User: What is the target, and where does the binder sit?

Advisor: The target is surfactant protein B from Strongyloidea, possibly a single domain of it. The binder, an antibody Fv, is modelled against a helical surface and an adjoining loop. All structures and outcomes here are computed, and none has been confirmed by experiment.

User: The target sequence is: MIDCCVVEVILNDVRGDFHYNFSHVTPNQLLAKLYYECDQNLAGPANEECHHIAKDNLMLIYTDLQAGKGAYFICQQLNLC

The starting binder is: VH: DVQLQESGPSLVKPSQTLSLTCSVTGDSLTNKYWSWIRKFPGNRLEYMGFVSYSGDTYYNPSLKSRISITRDTSKNQYYLDLNSVTTEDTATYYCANKNGEYWGQGTLVTVSA VL: DIVLTQSPATLSVTPGNSVSLSCRASQSIEQLLHWYQQKSHESPRLLIKYGFVLQSGIPSRFSGSGSGTDFTLSINSVETEDFGMYFCQQSRSNFPTFGGGTKLEIK

Here is the predicted structure of the unmutated complex.
């Protein structure tokens, strides 16, 4: 079961990898990076859940990141905190 | 620079336990997931299992009754034990990180009477 | 179980020509498909992750496309060092699995 702490780590890794600038990031590039972070941090059923969360909420995460929202805010929007 | 190296016997008799060591340099075992993968004659690859940064293990269901993956973080090594081997376990065995970025050179293990 | 079917089993090509290798999944794996190359006497080498992301150090003549169930690895202008085995691998399910491979050989 994925919780806020894990998703916050993943989102912060994503933000850092794009240097906190999402103006030139496409949704597909974001999804690939989210999947990469899932695979780096998780395995088994938790990783499958991570992939589902990333895919199902991609546009919410994308628009929040483009608006400069932080990882904790996004985790709250996802109802994980 | 992450490097992995397999070591262990190249010949194992049927019904014995195949035991291999992967030595990791350039990264800590606690920073990644680490895996064992094998290639059979005929070029078929099989993902055998992996161990998490915290020591949890994940095994291929087809091997679950026979496989054990363990680690020693003080030596930065992780291990494969495959019990009750048959000639069908003859393969080249690789260690790698789970995401496939770093691989050992591989070691051929032949199971023969 | 997610089965990956690679086709063709063997592909013969003259260096300089372009090729496409197919990987088909038995059910949707979204973009969770990865490509490896394995030359004789070498370890597998990661080429592409997540359908299209070219890995560091991999020549730009390699590219990946597809999503869902149908995936393609393309090699533009094959070079002699490209001959060998190519495998796809999925990470959608609880445990990774590989396709059966495609052998790329000189025509």
């Amino acid at each position: 079961m994925i919780d806020c702490c894990v998703v916050e780590v993943i989102l912060n890794d994503v933000r850092g990898d794009f240097h906190y600038n999402f103006s030139h990031v496409t949704p597909n590039q974001l999804l690939a990076k989210l999947y990469y972070e899932c695979d780096q941090n998780l395995a088994g059923p938790a990783n499958e859940e991570c992939h589902h969360i990333a895919k199902d909420n991609l546009m919410l995460i994308y628009t929040d990141l483009q608006a400069g929202k932080g990882a904790y805010f996004i985790c709250q929007q996802l109802n994980l905190c | 620079d992450v490097q992995l190296q397999e070591s262990g016997p190249s010949l194992v008799k049927p019904s014995q336990t195949l035991s291999l060591t992967c030595s990791v340099t350039g990264d800590s075992l606690t920073n990644k997931y680490w895996s064992w993968i094998r290639k059979f004659p005929g070029n078929r690859l099989e993902y055998m299992g992996f161990v998490s940064y915290s020591g949890d293990t994940y095994y291929n269901p087809s091997l679950k009754s026979r496989i054990s993956i363990t680690r020693d973080t003080s030596k930065n090594q992780y291990y494969l034990d495959l019990n009750s081997v048959t000639t069908e376990d003859t393969a080249t065995y690789y260690c790698a990180n789970k995401n496939g970025e770093y691989w050992g050179q591989g070691t051929l293990v032949t199971v023969s009477a | 179980d997610i089965v990956l079917t690679q086709s063709p089993a063997t592909l013969s090509v003259t260096p300089g020509n372009s090729v496409s290798l197919s990987c088909r999944a038995s059910q949707s794996i979204e973009q969770l498909l990865h490509w490896y190359q394995q030359k004789s006497h070498e370890s597998p080498r990661l080429l592409i992750k997540y359908g299209f992301v070219l890995q560091s150090g991999i020549p730009s003549r390699f590219s990946g496309s597809g999503s869902g169930t149908d995936f393609t690895l393309s090699i533009n202008s094959v070079e002699t060092e490209d001959f060998g085995m190519y495998f796809c691998q999925q990470s959608r399910s609880n445990f990774p699995t590989f396709g059966g491979g495609t052998k790329l050989e000189i025509k």

How are the residues labelled?

Advisor: H: and L: mark the binder's heavy and light chains, and target residues have no prefix. Numbering is sequential along each chain, not an antibody scheme. Each variant is compared with the parent sequence, the best design so far.

User: H:Tyr33 lies against Asn41, Leu42 and Ala43, hydrogen bonding to the backbone of Asn41 and Ala43. Does H:Y33F enhance binding?

Advisor: Yes, predicted binding improves, and the substitution is kept. Phenylalanine preserves the packing without those hydrogen bonds, and H:Glu101 loses its bond to Tyr36. The contacts don't explain the gain, though a nonpolar side chain may suit the surface around Leu42.

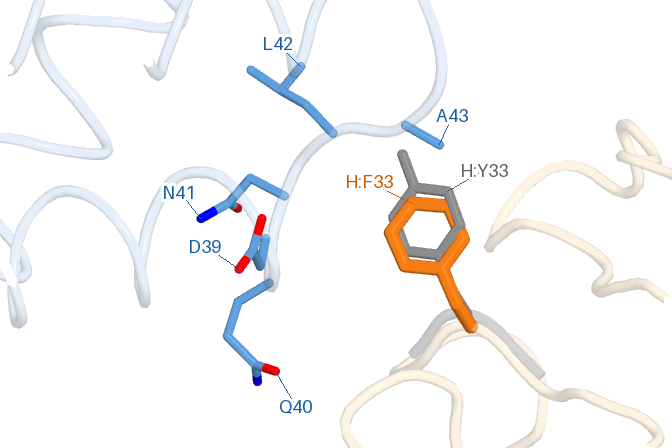
H:Y33F beside target residues Asp39 to Ala43, with the old side chain gray, the new one orange and the target blue. In every panel, a dashed line is a polar contact in that particular model; some don't hold up in repeat predictions, and the text doesn't count them.

User: H:Tyr58 rests on Ala43, while L:Arg92 grazes Glu48, His51 and His52. What is the net effect of H:Y58A with L:R92I?

Advisor: A large net loss in predicted binding. No reliable pose emerges, so the new contacts are unknown and neither substitution can be singled out.

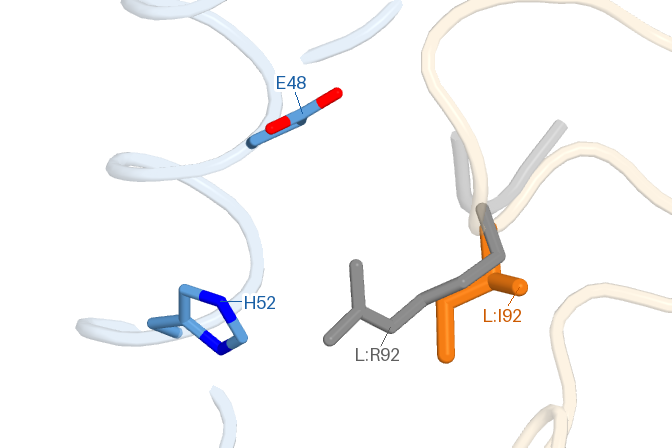
L:R92I with target Glu48 and His52.

User: H:Phe50 also touches Ala43. What does H:F50G do to predicted binding?

Advisor: Decline. Glycine makes no lasting target contact. H:Lys98 gains a hydrogen bond to the Leu42 backbone and H:Glu101 to Tyr36, but these apparently cannot make up for the missing ring.

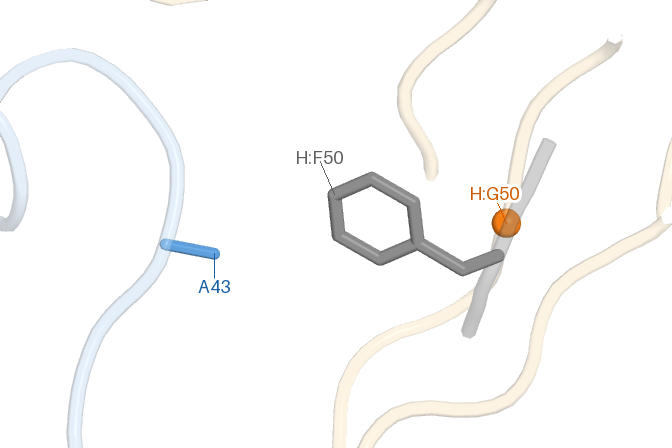
H:F50G with target Ala43.

User: H:Tyr53 lies against Gln40 and Asn41 and bonds to the Gln40 backbone. Does H:Y53W leave binding better or worse?

Advisor: Neither; predicted binding is about equal, so the parent sequence stays. Tryptophan keeps the packing and drops the hydrogen bond, while H:Glu101 bonds to Tyr36. A larger ring seems to offer little beside these polar residues.

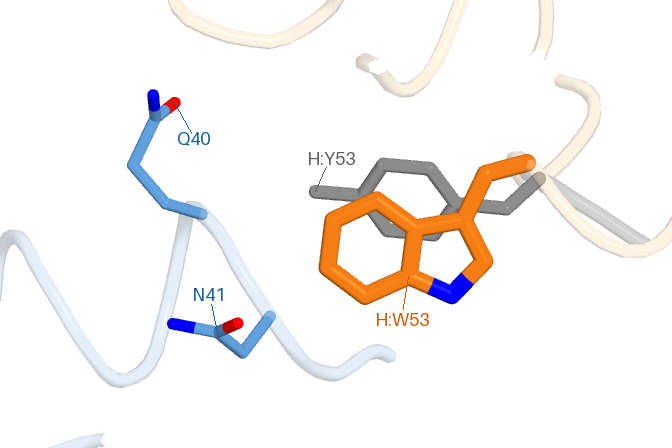
H:Y53W with target Gln40 and Asn41.

User: L:Phe52 covers Asn28 and Ala32, and L:Ser93 just brushes Glu48. Is the binder worse after L:F52S with L:S93T?

Advisor: Yes, it is predicted to bind far worse. The binder cannot be placed with confidence. Losing the ring's cover of the helix is a plausible cause, but the threonine could contribute.

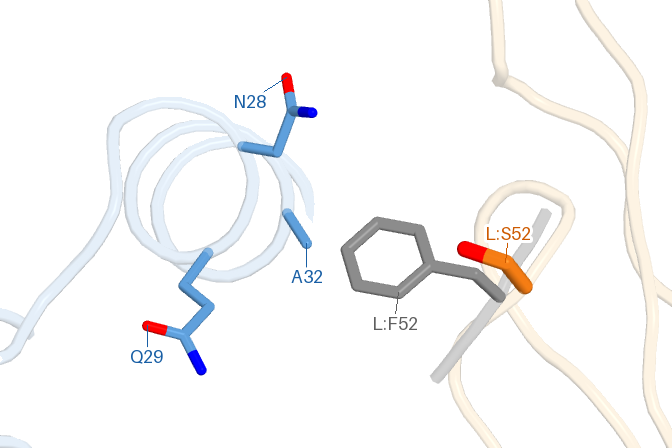
L:F52S with target Asn28, Gln29 and Ala32.

User: L:Asn94 touches Gly44 and Glu48, bonding to the latter through its own backbone. Would I regret ordering L:N94E with L:F52R, which replaces the ring on Asn28 and Ala32?

Advisor: Probably; predicted binding gets much worse. The binder adopts a different pose, with L:Arg52 forming a salt bridge to Glu8 and the L:Glu94 backbone bonding to His19. Lost ring packing or repulsion from Glu48 might disfavor the original site.

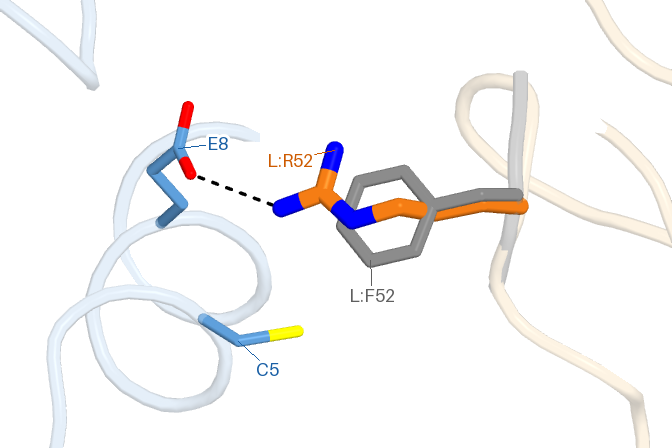
L:F52R with target Cys5 and Glu8, the old binder laid onto the new pose.

User: L:Gln31 only skims Asn28, Leu31 and Tyr35. Does L:Q31I enhance binding?

Advisor: Yes, it enhances predicted binding and joins the parent sequence. Isoleucine settles against Leu31, Ala32 and Tyr35, and L:Phe52 now also reaches Gln29. This largely hydrophobic patch probably suits a branched hydrocarbon better than a polar amide.

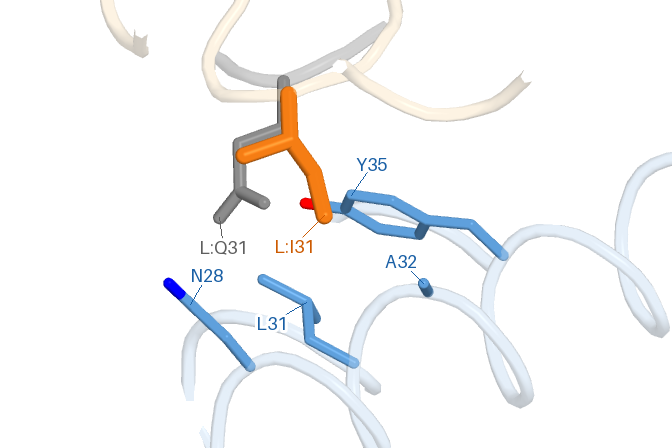
L:Q31I with target Asn28, Leu31, Ala32 and Tyr35.

User: H:Tyr53 now bonds to the Asn41 backbone, and H:Asn99 to Gln40. What is the net effect of H:Y53K with H:N99L?

Advisor: A net gain in predicted binding, and both carry forward. H:Lys53 bonds to Asn41 and the Gln40 backbone, H:Leu99 lies against Tyr36, Asp39 and Gln40, and H:Lys98 adds a bond to the Leu42 backbone. Either the leucine's packing or the new hydrogen bonds could be responsible.

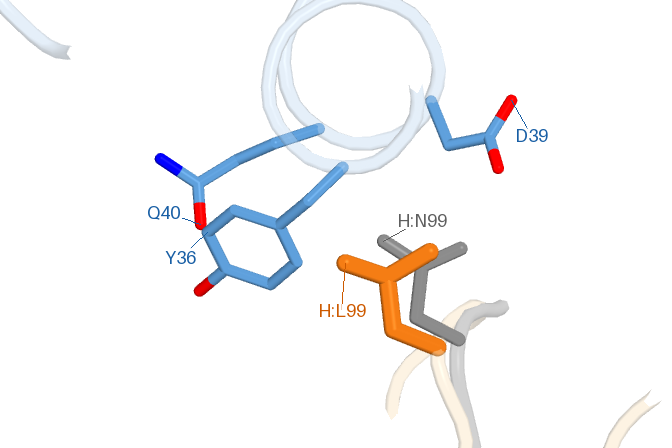
H:N99L with target Tyr36, Asp39 and Gln40.

User: H:Tyr58 rests on Ala43 and Gly44. L:Tyr50 contacts Ala32, Tyr35 and Tyr36 and bonds to Asp39. Is binding better or worse with H:Y58F and L:Y50R?

Advisor: Far worse, by prediction, and there is no trustworthy pose to inspect. Flexible, charged arginine may be a poor substitute for a ring among the target's tyrosines, though this variant cannot separate the substitutions.

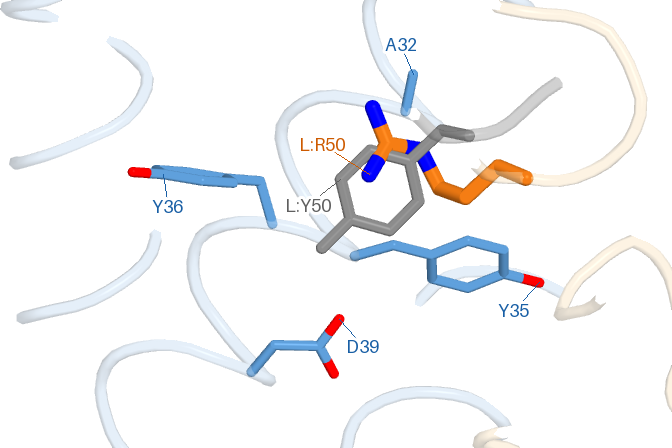
L:Y50R with target Ala32, Tyr35, Tyr36 and Asp39.

User: L:Y50P replaces that same tyrosine, and L:N94R an asparagine touching Gly44 and Glu48. What word describes their joint effect?

Advisor: Decline, and a steep one in the predictions. L:Arg94 contacts Pro45 and forms a salt bridge with Glu48, but proline scarcely reaches Ala32, and L:Phe52 loses its hold on the helix. Proline may distort the loop as well as removing the aromatic ring.

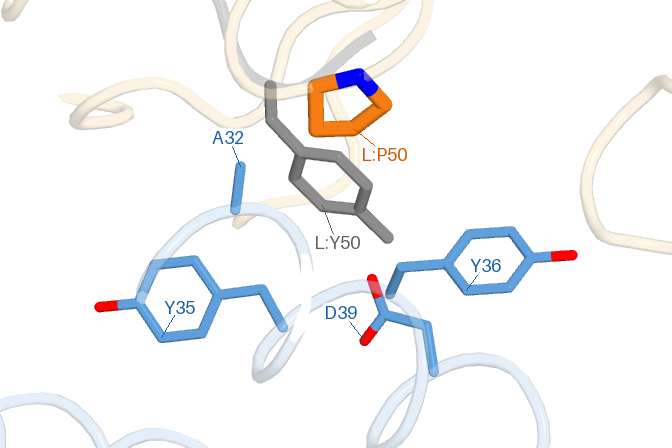
L:Y50P with target Ala32, Tyr35, Tyr36 and Asp39.

User: H:Leu99 meets Tyr36, Asp39 and Gln40, and L:Phe52 covers Asn28, Gln29 and Ala32. Is the binder worse after H:L99N with L:F52S?

Advisor: Yes, modelled binding is far worse. Asparagine touches Asp39 and bonds to Gln40 but leaves Tyr36, serine finds no stable contact, and H:Lys98 loses its bond to Leu42. Both substitutions remove nonpolar surface, so both may contribute.

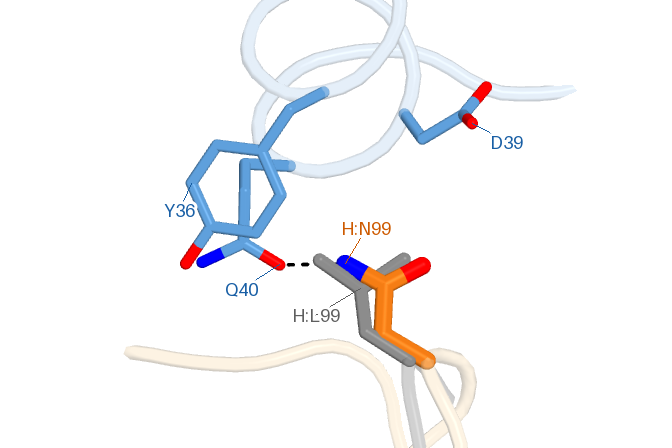
H:L99N with target Tyr36, Asp39 and Gln40.

User: L:Ile31 sits against Leu31, Ala32 and Tyr35. Is L:I31V something I'd regret ordering?

Advisor: Probably; binding is expected to weaken. Valine retains only Tyr35. With one carbon fewer it seems too short to span the patch, suggesting that reach matters as well as hydrophobicity.

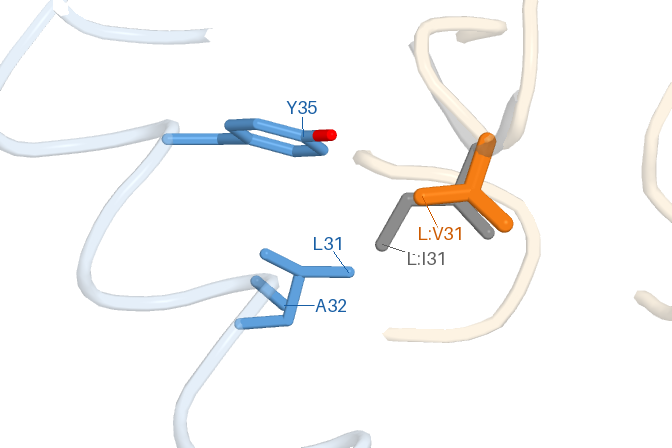
L:I31V with target Leu31, Ala32 and Tyr35.

User: L:Leu32 contacts Tyr35 and His51. Does L:L32I enhance binding?

Advisor: No, predicted binding is essentially unaltered, and leucine stays. Isoleucine touches the same residues, and L:Arg92 gains a bond to His52. The two isomers appear to fill this space about equally well.

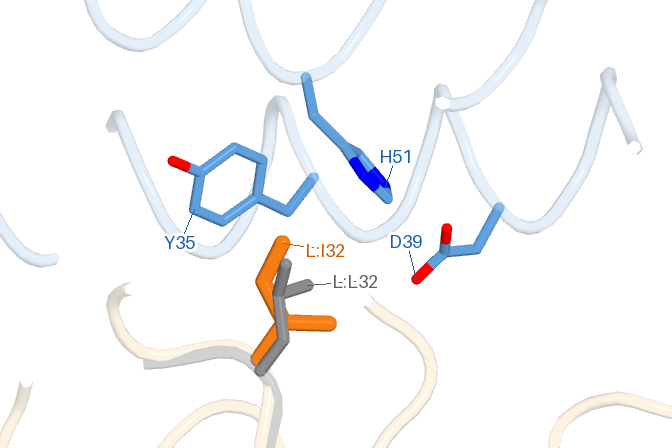
L:L32I with target Tyr35, Asp39 and His51.

User: What is the net effect of H:L99R, replacing the leucine against Tyr36, Asp39 and Gln40?

Advisor: A large net loss in computed binding. Arginine keeps only Tyr36 and makes no salt bridge with Asp39. Although L:Arg92 bonds to His52, H:Lys98 loses its bonds to the Asp39 and Leu42 backbone. A long cation beside that lysine may unsettle the loop.

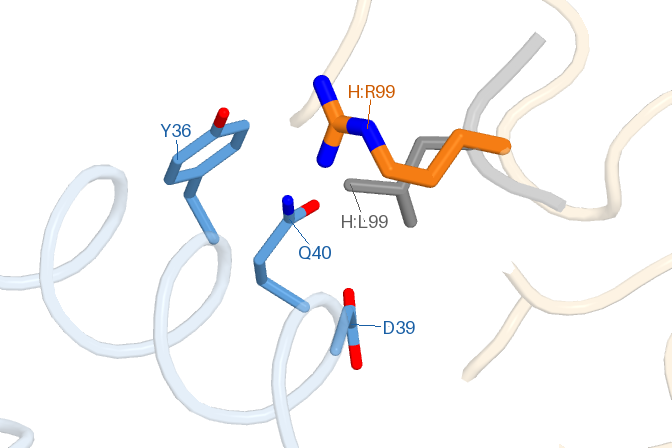
H:L99R with target Tyr36, Asp39 and Gln40.

User: H:Phe33 lies along Gln40 to Ala43, and H:Lys98 bonds to the Asp39 and Leu42 backbone. Does H:F33I with H:K98R leave binding better or worse?

Advisor: Better, in the predictions, and both are kept. H:Ile33 touches just Leu42, while H:Arg98 retains the backbone bonds. H:Glu101 and L:Lys49 now press against Tyr36, and H:Lys53 against Asn41, though its Gln40 bond goes and H:Phe50 leaves Ala43. Arginine may engage backbone carbonyls better, or the smaller isoleucine may let the interface settle; neither is tested alone.

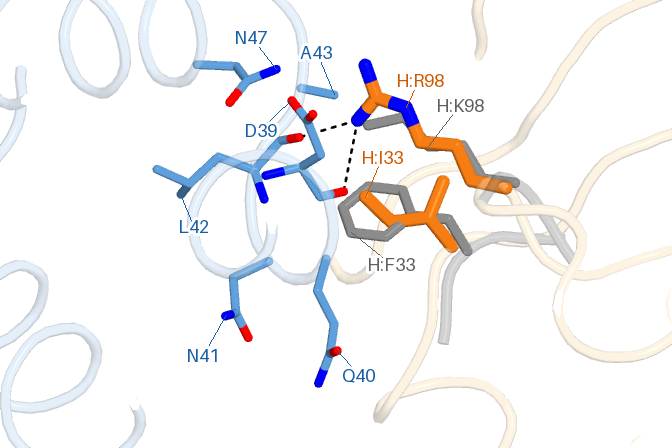
H:F33I and H:K98R with target Asp39 to Ala43 and Asn47.

User: H:Tyr58 still rests on Ala43 and Gly44. Is the binder worse after H:Y58F alone?

Advisor: No, it is predicted to bind about the same, and tyrosine stays. Phenylalanine makes the same contacts, so the hydroxyl looks dispensable. That points to L:Y50R as the likelier cause of their earlier joint loss, although the parent sequence has since changed.

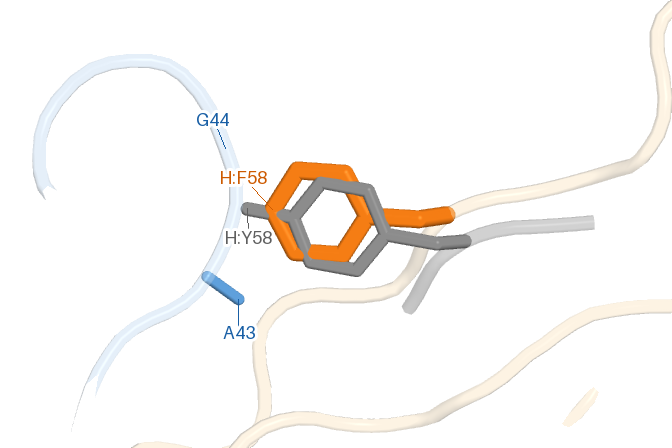
H:Y58F with target Ala43 and Gly44.

User: H:Glu101 touches and bonds to Tyr36, while L:Tyr50 contacts Ala32, Tyr35 and Tyr36 and bonds to Asp39. Would I regret H:E101D with L:Y50H?

Advisor: Probably; predicted binding falls sharply. Histidine keeps the tyrosine's contacts and L:Asn94 engages Gly44 and Glu48, but aspartate has no consistent partner and L:Lys49 leaves Tyr36. Poorer cover of Tyr36 may be the cause, though histidine's smaller, more polar ring could also matter.

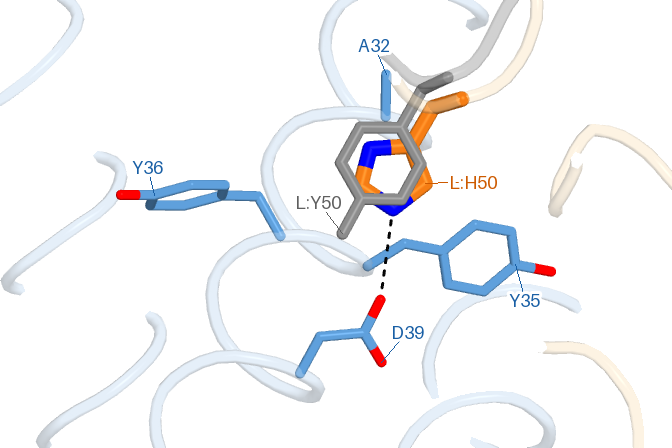
L:Y50H with target Ala32, Tyr35, Tyr36 and Asp39.

User: H:Arg98 bonds to the Asp39 and Leu42 backbone, and L:Phe52 covers Asn28, Gln29 and Ala32. Does H:R98G with L:F52P enhance binding?

Advisor: No, it greatly reduces predicted binding. Neither new residue holds a target contact, and L:Lys49 leaves Tyr36, although H:Phe50 regains Ala43. Each chain probably loses an anchor, but their shares of the loss are unknown.

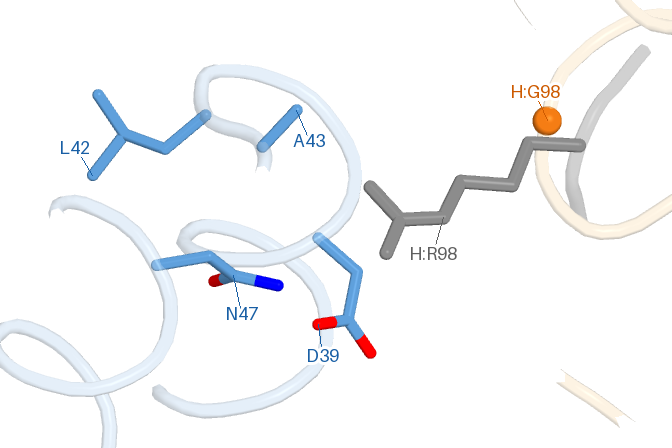
H:R98G with target Asp39, Leu42, Ala43 and Asn47.

User: Which design comes out best overall?

Advisor: The one carrying H:Y33I, H:Y53K, H:K98R, H:N99L and L:Q31I relative to the start. It is predicted to bind far better than the starting binder, with a confidently modelled interface.

Its sequence is: VH: DVQLQESGPSLVKPSQTLSLTCSVTGDSLTNKIWSWIRKFPGNRLEYMGFVSKSGDTYYNPSLKSRISITRDTSKNQYYLDLNSVTTEDTATYYCANRLGEYWGQGTLVTVSA VL: DIVLTQSPATLSVTPGNSVSLSCRASQSIEILLHWYQQKSHESPRLLIKYGFVLQSGIPSRFSGSGSGTDFTLSINSVETEDFGMYFCQQSRSNFPTFGGGTKLEIK

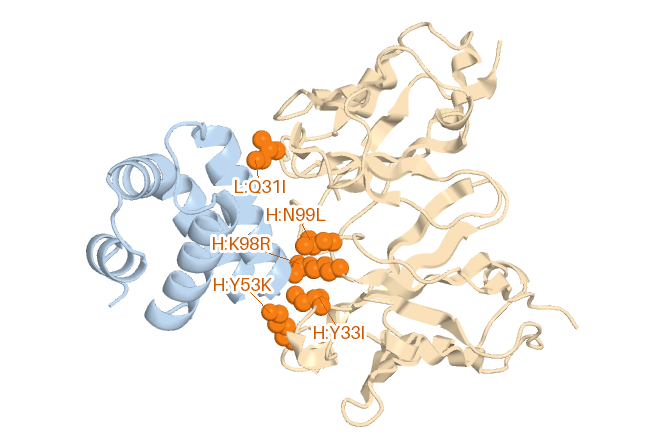
The whole final complex, with the target pale blue, the binder pale orange and side chains that differ from the start as orange spheres.

User: What does this target want from a binder?

Advisor: The predictions favor nonpolar and aromatic cover of the helix from Asn28 to Tyr36. That means isoleucine's reach at L:31, leucine at H:99, and the rings of L:Tyr50 and L:Phe52, although the evidence for those rings comes only from paired substitutions. H:Glu101 and L:Glu30 add hydrogen bonds to Tyr36 and Tyr35, respectively.

From Asp39 to Gly44, they favor hydrogen bond donors alongside nonpolar packing: H:Arg98 to the target backbone, H:Lys53 to Asn41 and H:Ile33 on Leu42, each adopted as part of a pair. Conservative swaps at H:58 and L:32 are tolerated.

They disfavor shortening L:Ile31, glycine at H:50 and arginine at H:99, and every variant replacing L:Tyr50 or L:Phe52 is predicted to bind far worse.